The binder covers a surface of the chemotaxis protein CheW from Halobacteroidaceae that is built mostly of strands and loops, with hydrophobic side chains bordered by charged ones. Every structure and outcome here is a computed view of the interface, and none comes from the laboratory.

Target sequence: MGTMNQFIVFKLASEEFGVEINKVQEILKPQPVTKLPQAAGFIEGITNLRGDIITIIDLRKRLDFPLNDQGEDRILVVKINDIDVGFVVDDASEVIRIEEEQIAAPKKGIAGIKTEYLEGIAKLKERLIIILDLDKILSTEDQIKIEEIAENHQ

Starting minibinder: HEEEEEEEEEEEEKREKMKEAIIQFKLAEHLFKKYAEKNGKKSSEKEFEDKQEKFQDLQDLIQDIGGLDLEDLKDLSIKLLIFINRIQKAINQ

This is the structural model for those sequences.
């Protein structure tokens, strides 16, 4: 069984989200984070991953979801414009296969999320999974700041 | 009584996840060997060394697979699938 059309399913609060597995470099348990007080509120800080500085972003804060300490957080490491960025999510415990025919274009925002951040909506039997485009969640200005952070803290 | 049923269900889910992870690891190992044969002459490259290190980490987890709880087995399966995807892309260019 190949990895084509596979999505990592994760949670933010009570909602299920998906990201294509080919967009993800690693999945991590919570890491020690060096805080950056002058950064935007959704930037938790930085961590050292095997010698590389990785900026940690709380996706719950970025998308205005409540923080939930009941689950086990995970960090999805994603490469955006050659920079590794870690996204904190509430839970990431599943990989599923979603066929293209199961993914519909979003017509309006779902769960308060702008349609421009969505790749689509997967409607499975008893589940609705919101497919995110992690590249679009960070503005060009955010990406520039993240690059500067990574360069300045080597 | 109810505790025994929950424990049996979790234990069976654990066994299924272990079988899945072992199959996934065999695929990861096959693909890594294929990748290494294609790129073995370039063993000094940072990218090759990074993939080798990640493969070694997965191998270490598989060797200790009996000591992993269900949550760790789910994590291992995700890590294996990520690695498989990345290696397939590297083999194909």
């Amino acid at each position: 069984m190949g990895t084509m059309n596979q999505f990592i399913v994760f949670k933010l609060a009570s909602e299920e989200f998906g990201v294509e597995i080919n967009k993800v470099q690693e999945i991590l348990k919570p890491q020690p984070v060096t805080k950056l007080p002058q950064a935007a509120g959704f930037i938790e800080g930085i961590t050292n991953l095997r010698g590389d500085i990785i900026t940690i972003i709380d996706l719950r804060k970025r998308l205005d979801f409540p923080l939930n300490d009941q689950g086990e957080d995970r960090i999805l490491v994603v490469k955006i414009n050659d920079i590794d960025v870690g996204f904190v999510v509430d839970d990431a415990s599943e990989v599923i296969r979603i066929e293209e025919e199961q993914i519909a274009a979003p017509k309006k925002g779902i769960a308060g999320i702008k349609t421009e951040y969505l790749e689509g909506i997967a409607k499975l039997k008893e589940r609705l999974i919101i497919i995110l485009d992690l590249d679009k969640i960070l503005s060009t200005e955010d990406q520039i700041k993240i690059e500067e952070i990574a360069e300045n803290h080597q | 009584h109810e505790e025994e049923e929950e424990e049996e269900e979790e234990e069976e889910e654990k066994r299924e996840k272990m079988k899945e992870a072992i199959i996934q690891f065999k695929l990861a190992e096959h693909l890594f060997k294929k990748y290494a044969e294609k790129n073995g002459k370039k063993s000094s490259e940072k990218e090759f060394e990074d993939k080798q290190e990640k493969f070694q980490d997965l191998q270490d987890l598989i060797q200790d697979i009996g000591g992993l709880d269900l949550e760790d087995l789910k994590d291992l399966s995700i890590k294996l699938l990520i690695f498989i995807n990345r290696i397939q892309k590297a083999i194909n260019q």

The binder initially makes contact mainly through its third helix, where Ile78, Leu81 and Ile82 lie against the target's hydrophobic residues. Each trial applies one or more swaps to the template, the best binder so far.

In the p.Glu71Lys, p.Asp72Asn, p.Leu81Ile variant, predicted binding is about as strong as in the template. In the third helix, Lys71 trades a salt bridge with target Arg74 for packing on target Glu72, and still has a like charge nearby. Asn72 reduces a salt bridge with target Lys29 to a hydrogen bond, while Ile81 keeps target Val95 and adds Ile21. Gains and losses may cancel.

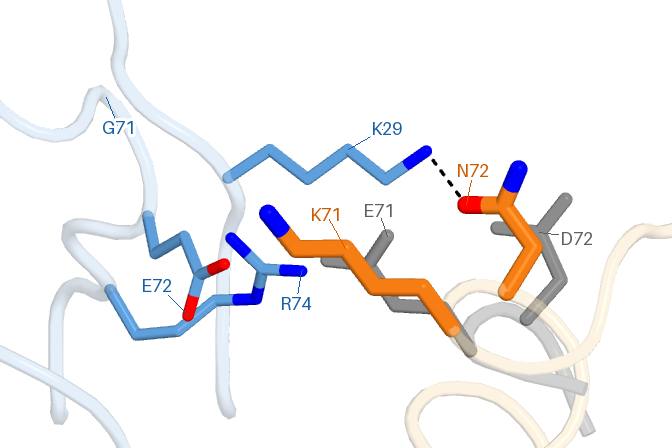
The p.Glu71Lys and p.Asp72Asn swaps near target Lys29, Glu72 and Arg74, with old side chains gray, new ones orange and target residues blue. The close-ups each come from a single predicted structure, whose polar contacts are dashed; the text goes by what most predictions agree on, which may be fewer bonds.

Carrying p.Lys54Ser, p.Asp75Lys and p.Arg86Ile, the binder is predicted to bind less well. It finds no reliable placement. Previously, Lys54 in the second helix rested on target Glu26, Asp75 paired with target Arg74, and Arg86 hydrogen-bonded to target Gln25. A lysine facing Arg74 could be repelled, but no swap can be singled out.

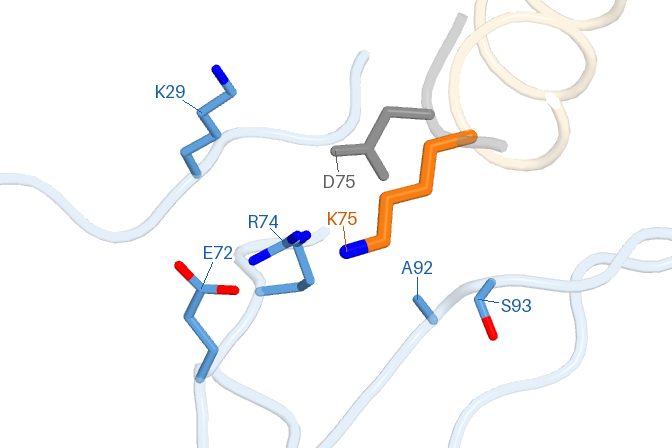
The p.Asp75Lys swap with target Lys29, Glu72, Arg74, Ala92 and Ser93.

The verdict on p.Ile82Met is poorer predicted binding. Ile82 sits at the center of the interface, against target Ile8, Ile21 and the stretch from Val24 to Ile27, and the variant has no dependable bound position. Methionine is also hydrophobic, so the site probably needs the compact, branched shape of isoleucine.

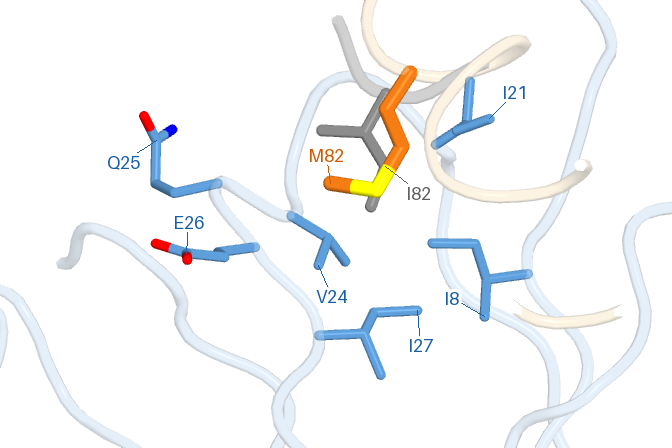
The p.Ile82Met swap among target Ile8, Ile21 and Val24 to Ile27.

The p.Glu53Phe mutant is classed as neutral for predicted affinity. Glu53, in the second helix, only grazes target Arg50. The new ring lies on target Glu26 while binder Lys54 leaves it, so one contact appears simply to replace another.

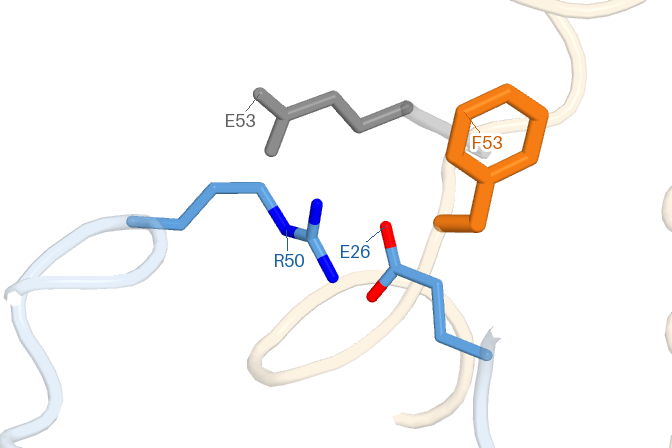
The p.Glu53Phe swap near target Glu26 and Arg50, with the old binder laid onto the new pose.

Should the binder carry p.Arg86Tyr, its affinity is expected to hold steady. Arg86, late in the third helix, packs against and hydrogen-bonds to target Gln25, whereas tyrosine makes no lasting contact. This interaction seems dispensable.

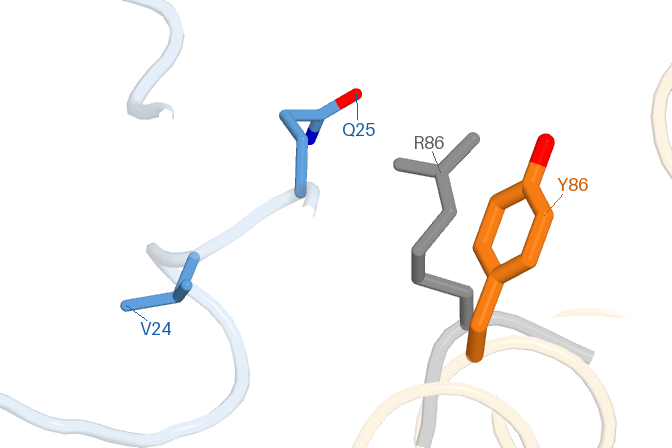
The p.Arg86Tyr swap beside target Val24 and Gln25.

With p.Lys54Arg, p.Lys74Arg and p.Ile78Leu, modelled binding roughly matches the template's. Position 54 shifts from target Glu26 to the like-charged Arg50, and position 74 still only brushes target Ser93. Leu78 keeps target Ile27 but exchanges Ser93 and Val95 for Ala92. Each swap preserves its chemical class, which may explain the tolerance.

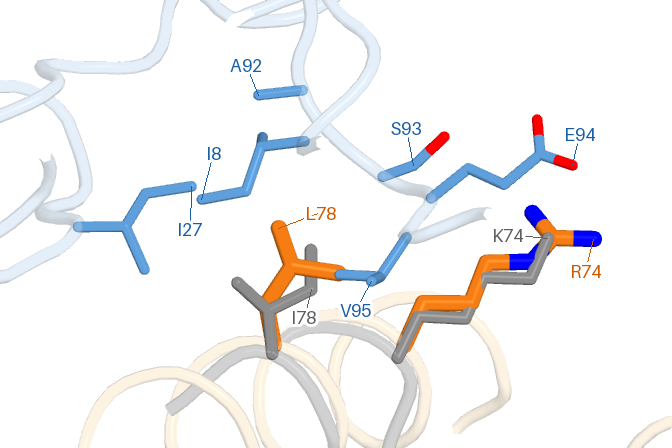
The p.Ile78Leu and p.Lys74Arg swaps near target Ile27, Ala92, Ser93 and Val95.

Carrying p.Glu71Arg, the binder improves in predicted binding. The glutamate paired with target Arg74 but lay close to the target's negative Glu72. Arginine forms salt bridges with target Glu72 and Asp91 and a hydrogen bond to the backbone of Ala92. Its long reach and broad guanidinium group apparently gain more than the nearby positive Arg74 costs. This variant becomes the template.

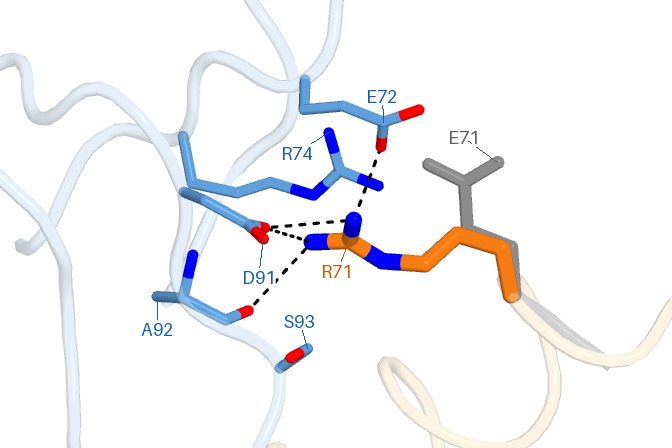
The p.Glu71Arg swap among target Glu72, Arg74, Asp91, Ala92 and Ser93.

The net effect of p.Arg71Tyr, p.Leu81Tyr and p.Arg86Val is little change in predicted binding. Tyr71 gives up the salt bridges but packs on target Glu72 and Arg74 and hydrogen-bonds to both. Tyr81 adds target Gln6 to its Val95 contact, and Val86 still touches target Gln25. These contacts, with a new salt bridge from binder Asp50 to target Arg50, may offset the loss.

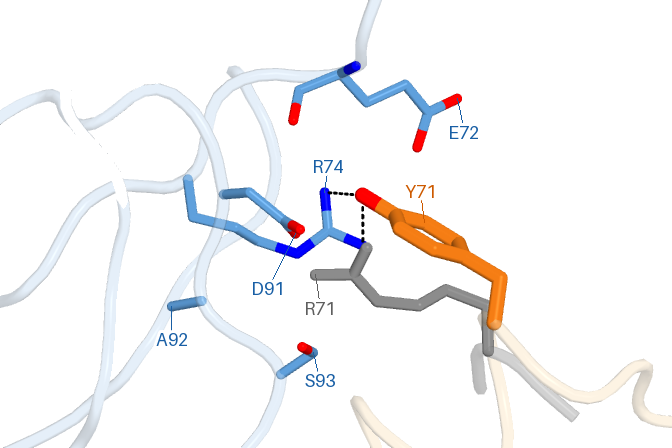
The p.Arg71Tyr swap with target Glu72, Arg74, Asp91, Ala92 and Ser93.

The p.Arg71Gln mutant is predicted to be affinity-reducing. Shorter and uncharged, glutamine loses the bonds to target Glu72, Asp91 and Ala92, and only skims Glu72 and Arg74. It seems to offer neither arginine's charge pairing nor tyrosine's packing.

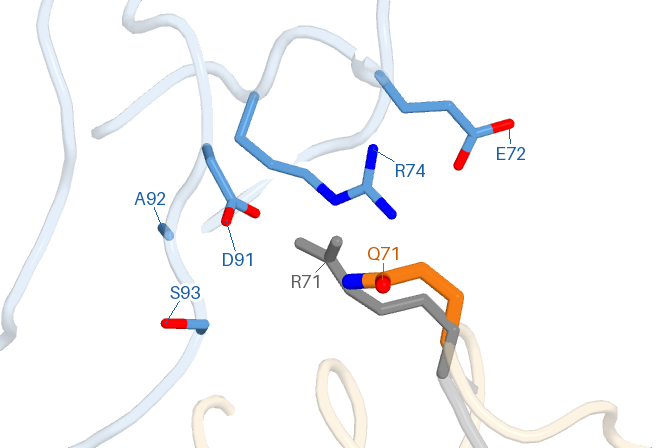
The p.Arg71Gln swap near target Glu72, Arg74, Asp91, Ala92 and Ser93.

If the binder carries p.Lys54Glu, p.Asp72Glu and p.Arg86Tyr, its computed affinity stays about level. In the current template, these positions form salt bridges with target Glu26 and Lys29 and a hydrogen bond with target Gln25, respectively. None of the replacements holds a persistent contact, suggesting that these bonds at the rim contribute little.

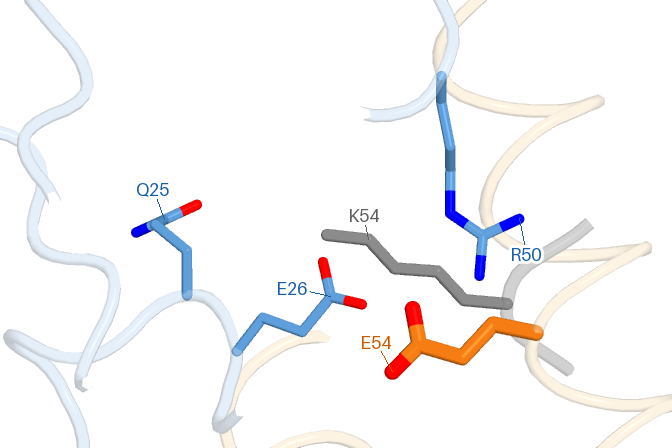
The p.Lys54Glu swap near target Gln25, Glu26 and Arg50.

In the p.Ile78His variant, predicted binding is far weaker than in the template. Ile78 nestles against target Ile27, Ser93 and Val95, and with histidine no credible complex emerges. A flat, polar ring probably fits poorly where the aliphatic isoleucine and leucine are both accepted.

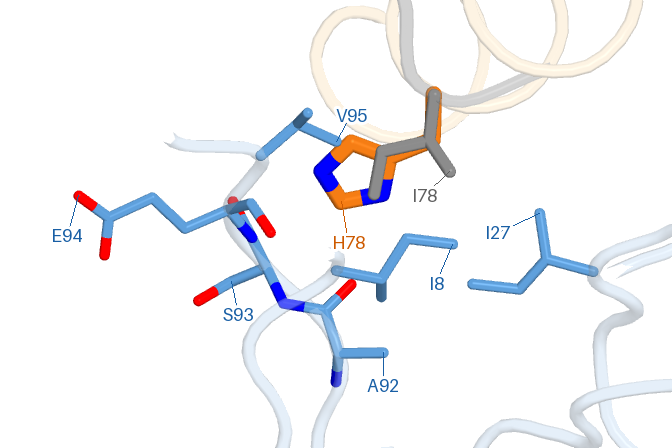
The p.Ile78His swap among target Ile8, Ile27 and Ala92 to Val95.

Carrying p.Gln88Ala, the binder is heavily impaired in predicted binding. Near the end of the third helix, alanine cannot make the hydrogen bond that Gln88 forms with target Thr3, and binder Arg86 also loses its bond to target Gln25. Such peripheral losses do not readily explain so large a drop.

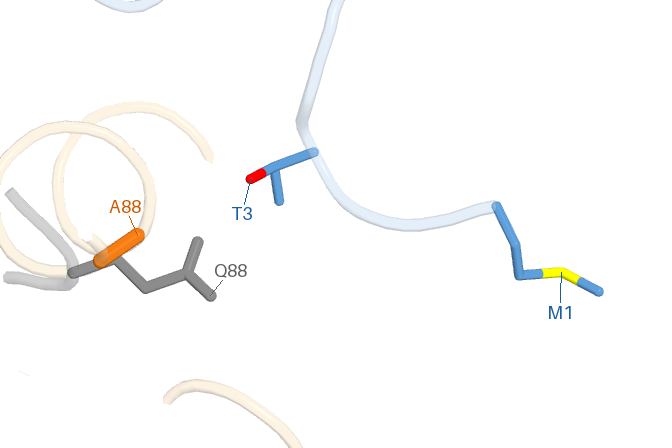
The p.Gln88Ala swap beside target Met1 and Thr3.

The result for p.Arg71Tyr, p.Ile78Leu and p.Leu81Met is poorer predicted binding. Tyr71 again replaces salt bridges with packing and hydrogen bonds, here bonding to target Arg74 and Asp91. Leu78 gains target Ile8 and Ala92 but leaves Val95, which Met81 still touches. Binder Lys79 loses its hydrogen bond to the backbone of target Ile27. Tyr71 and Leu78 each appeared in a neutral trial, so the cause may be Met81 or the combination.

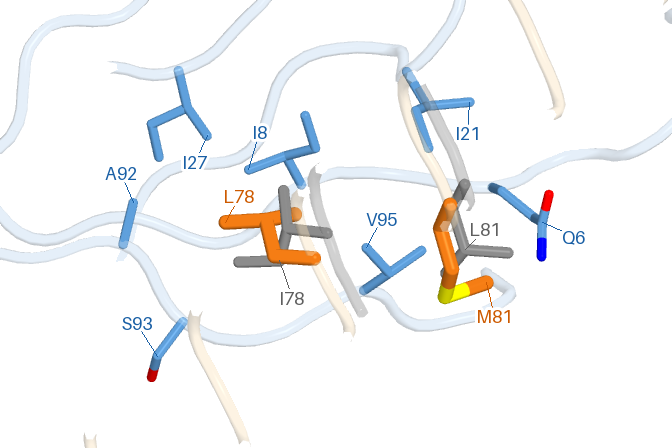
The p.Ile78Leu and p.Leu81Met swaps near target Ile8, Ile27, Ala92 and Val95.

The p.Lys79Arg mutant is classed as enhancing predicted affinity. In the middle of the third helix, arginine gives up the lysine's bond to the backbone of target Ile27 and makes only glancing contact there. Binder Lys46 gains a hydrogen bond to the backbone of target Arg50, but this also occurs in variants that do not improve, so the contacts leave the gain unexplained. The swap is carried into the template.

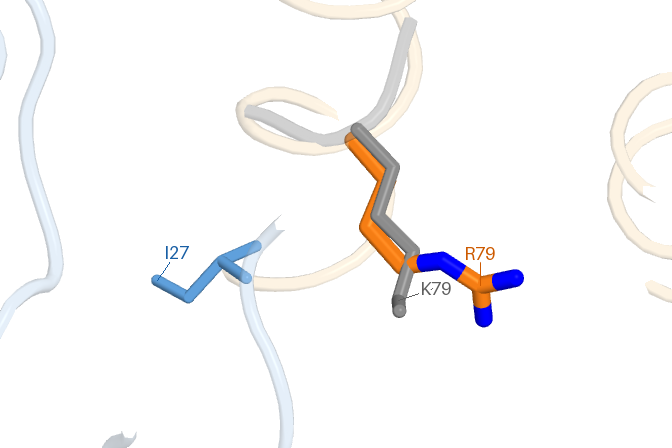
The p.Lys79Arg swap beside target Ile27.

Should the binder carry p.Lys54Arg, p.Ile82Pro and p.Arg86Leu, its affinity is expected to fall sharply. No convincing bound arrangement remains. The original residues touch target Glu26 and Arg50, the hydrophobic center, and target Asn22 and Gln25, respectively. Proline is the likeliest cause, since it disrupts helices and removes the central isoleucine, although this trial does not isolate it.

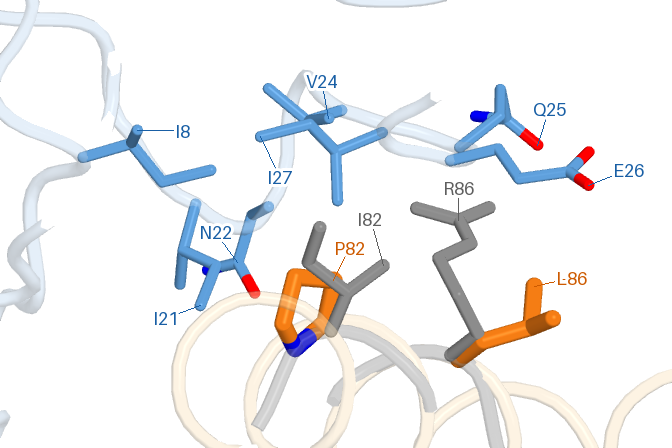
The p.Ile82Pro and p.Arg86Leu swaps near target Ile8, Ile21, Asn22 and Val24 to Ile27, with the variant laid onto the earlier design's pose.

In the p.Lys34Leu, p.Lys54Phe, p.Gln88Glu variant, predicted binding is stronger than in the template. Phe54 keeps the packing on target Glu26 and Arg50, shedding both a salt bridge with the former and likely repulsion from the latter. Binder Arg79 now pairs with target Glu26 and packs on Ile27. Neither position 34, in the first helix, nor position 88 has a stable target contact before or after. The rearrangement around Glu26 is a plausible reason, but the credit cannot be divided, and all three swaps enter the template.

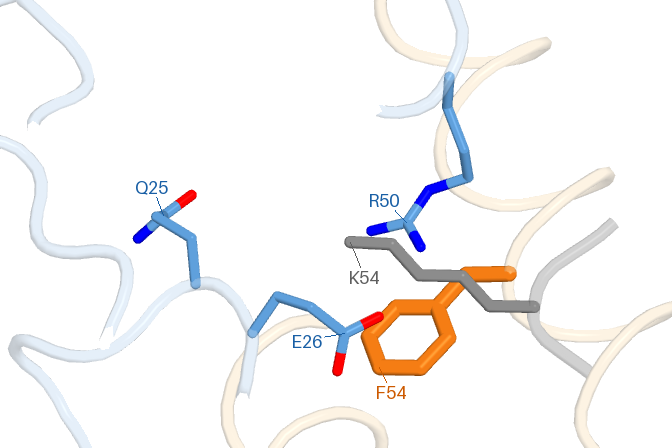
The p.Lys54Phe swap near target Gln25, Glu26 and Arg50.

Carrying p.Leu61Ser, the binder is essentially unchanged in predicted binding. Neither residue at this second-helix position engages the target, which probably explains why a small polar side chain is accepted.

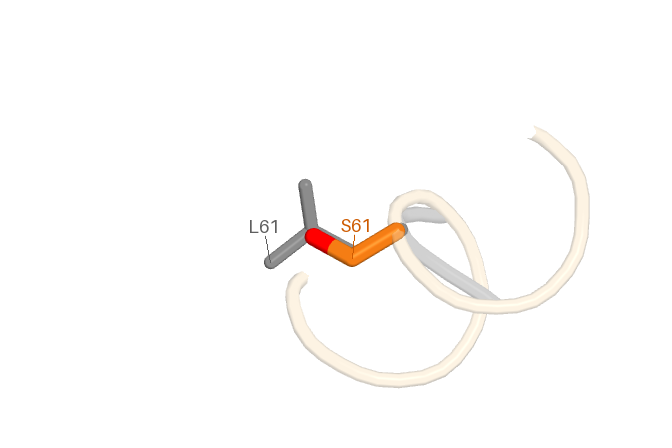
The p.Leu61Ser swap, with no target residue close enough to draw.

The finding for p.Ile87Thr is that predicted binding is unaffected. Although position 87 lies in the third helix, neither isoleucine nor the more polar threonine maintains contact with the target.

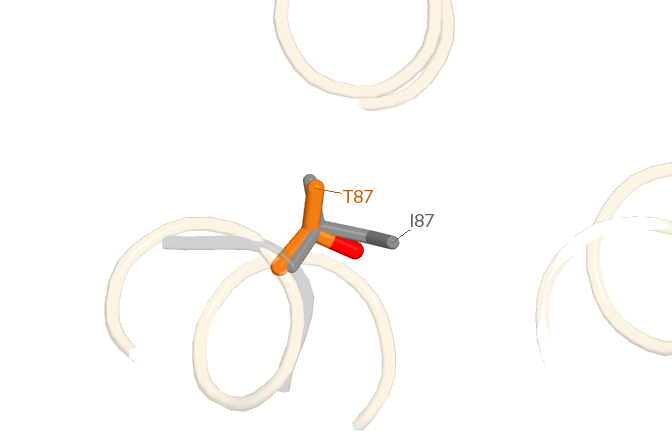
The p.Ile87Thr swap, with no target residue near enough to show.

The best design overall combines p.Lys34Leu, p.Lys54Phe, p.Glu71Arg, p.Lys79Arg and p.Gln88Glu. Its interface is modelled with confidence, and its predicted binding is far better than that of the starting binder.

Final sequence: HEEEEEEEEEEEEKREKMKEAIIQFKLAEHLFKLYAEKNGKKSSEKEFEDKQEFFQDLQDLIQDIGGLDLRDLKDLSIRLLIFINRIEKAINQ

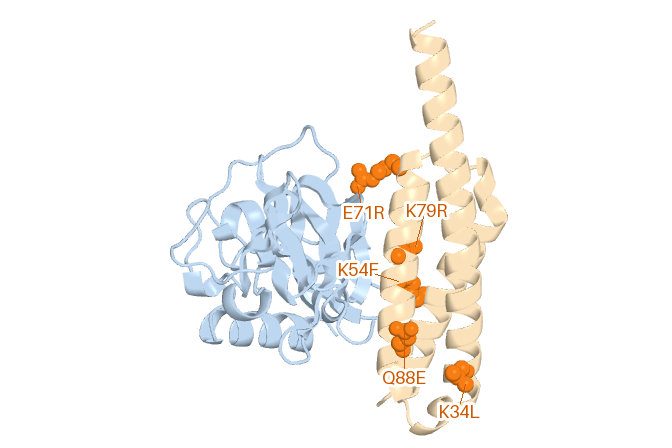
The whole final complex, with the target pale blue, the binder pale orange and side chains that differ from the start as orange spheres.

For this target, the predictions favor a helix that sets branched hydrophobic side chains against target Ile8, Ile21, Ile27 and Val95. That means isoleucine at binder position 82, isoleucine or possibly leucine at 78, and a hydrophobic residue at 81. Around this core they favor Arg71 reaching target Glu72 and Asp91, and Arg79 near target Glu26. The best design also keeps Asp75 opposite target Arg74 and lays Phe54 across target Glu26 and Arg50, though neither is tested alone. Binder positions 53, 61, 72, 86 and 87 appear tolerant. The predictions argue against methionine at 82, histidine at 78, glutamine at 71 and alanine at 88 and, on evidence from combined swaps only, against proline at 82 and lysine at 75.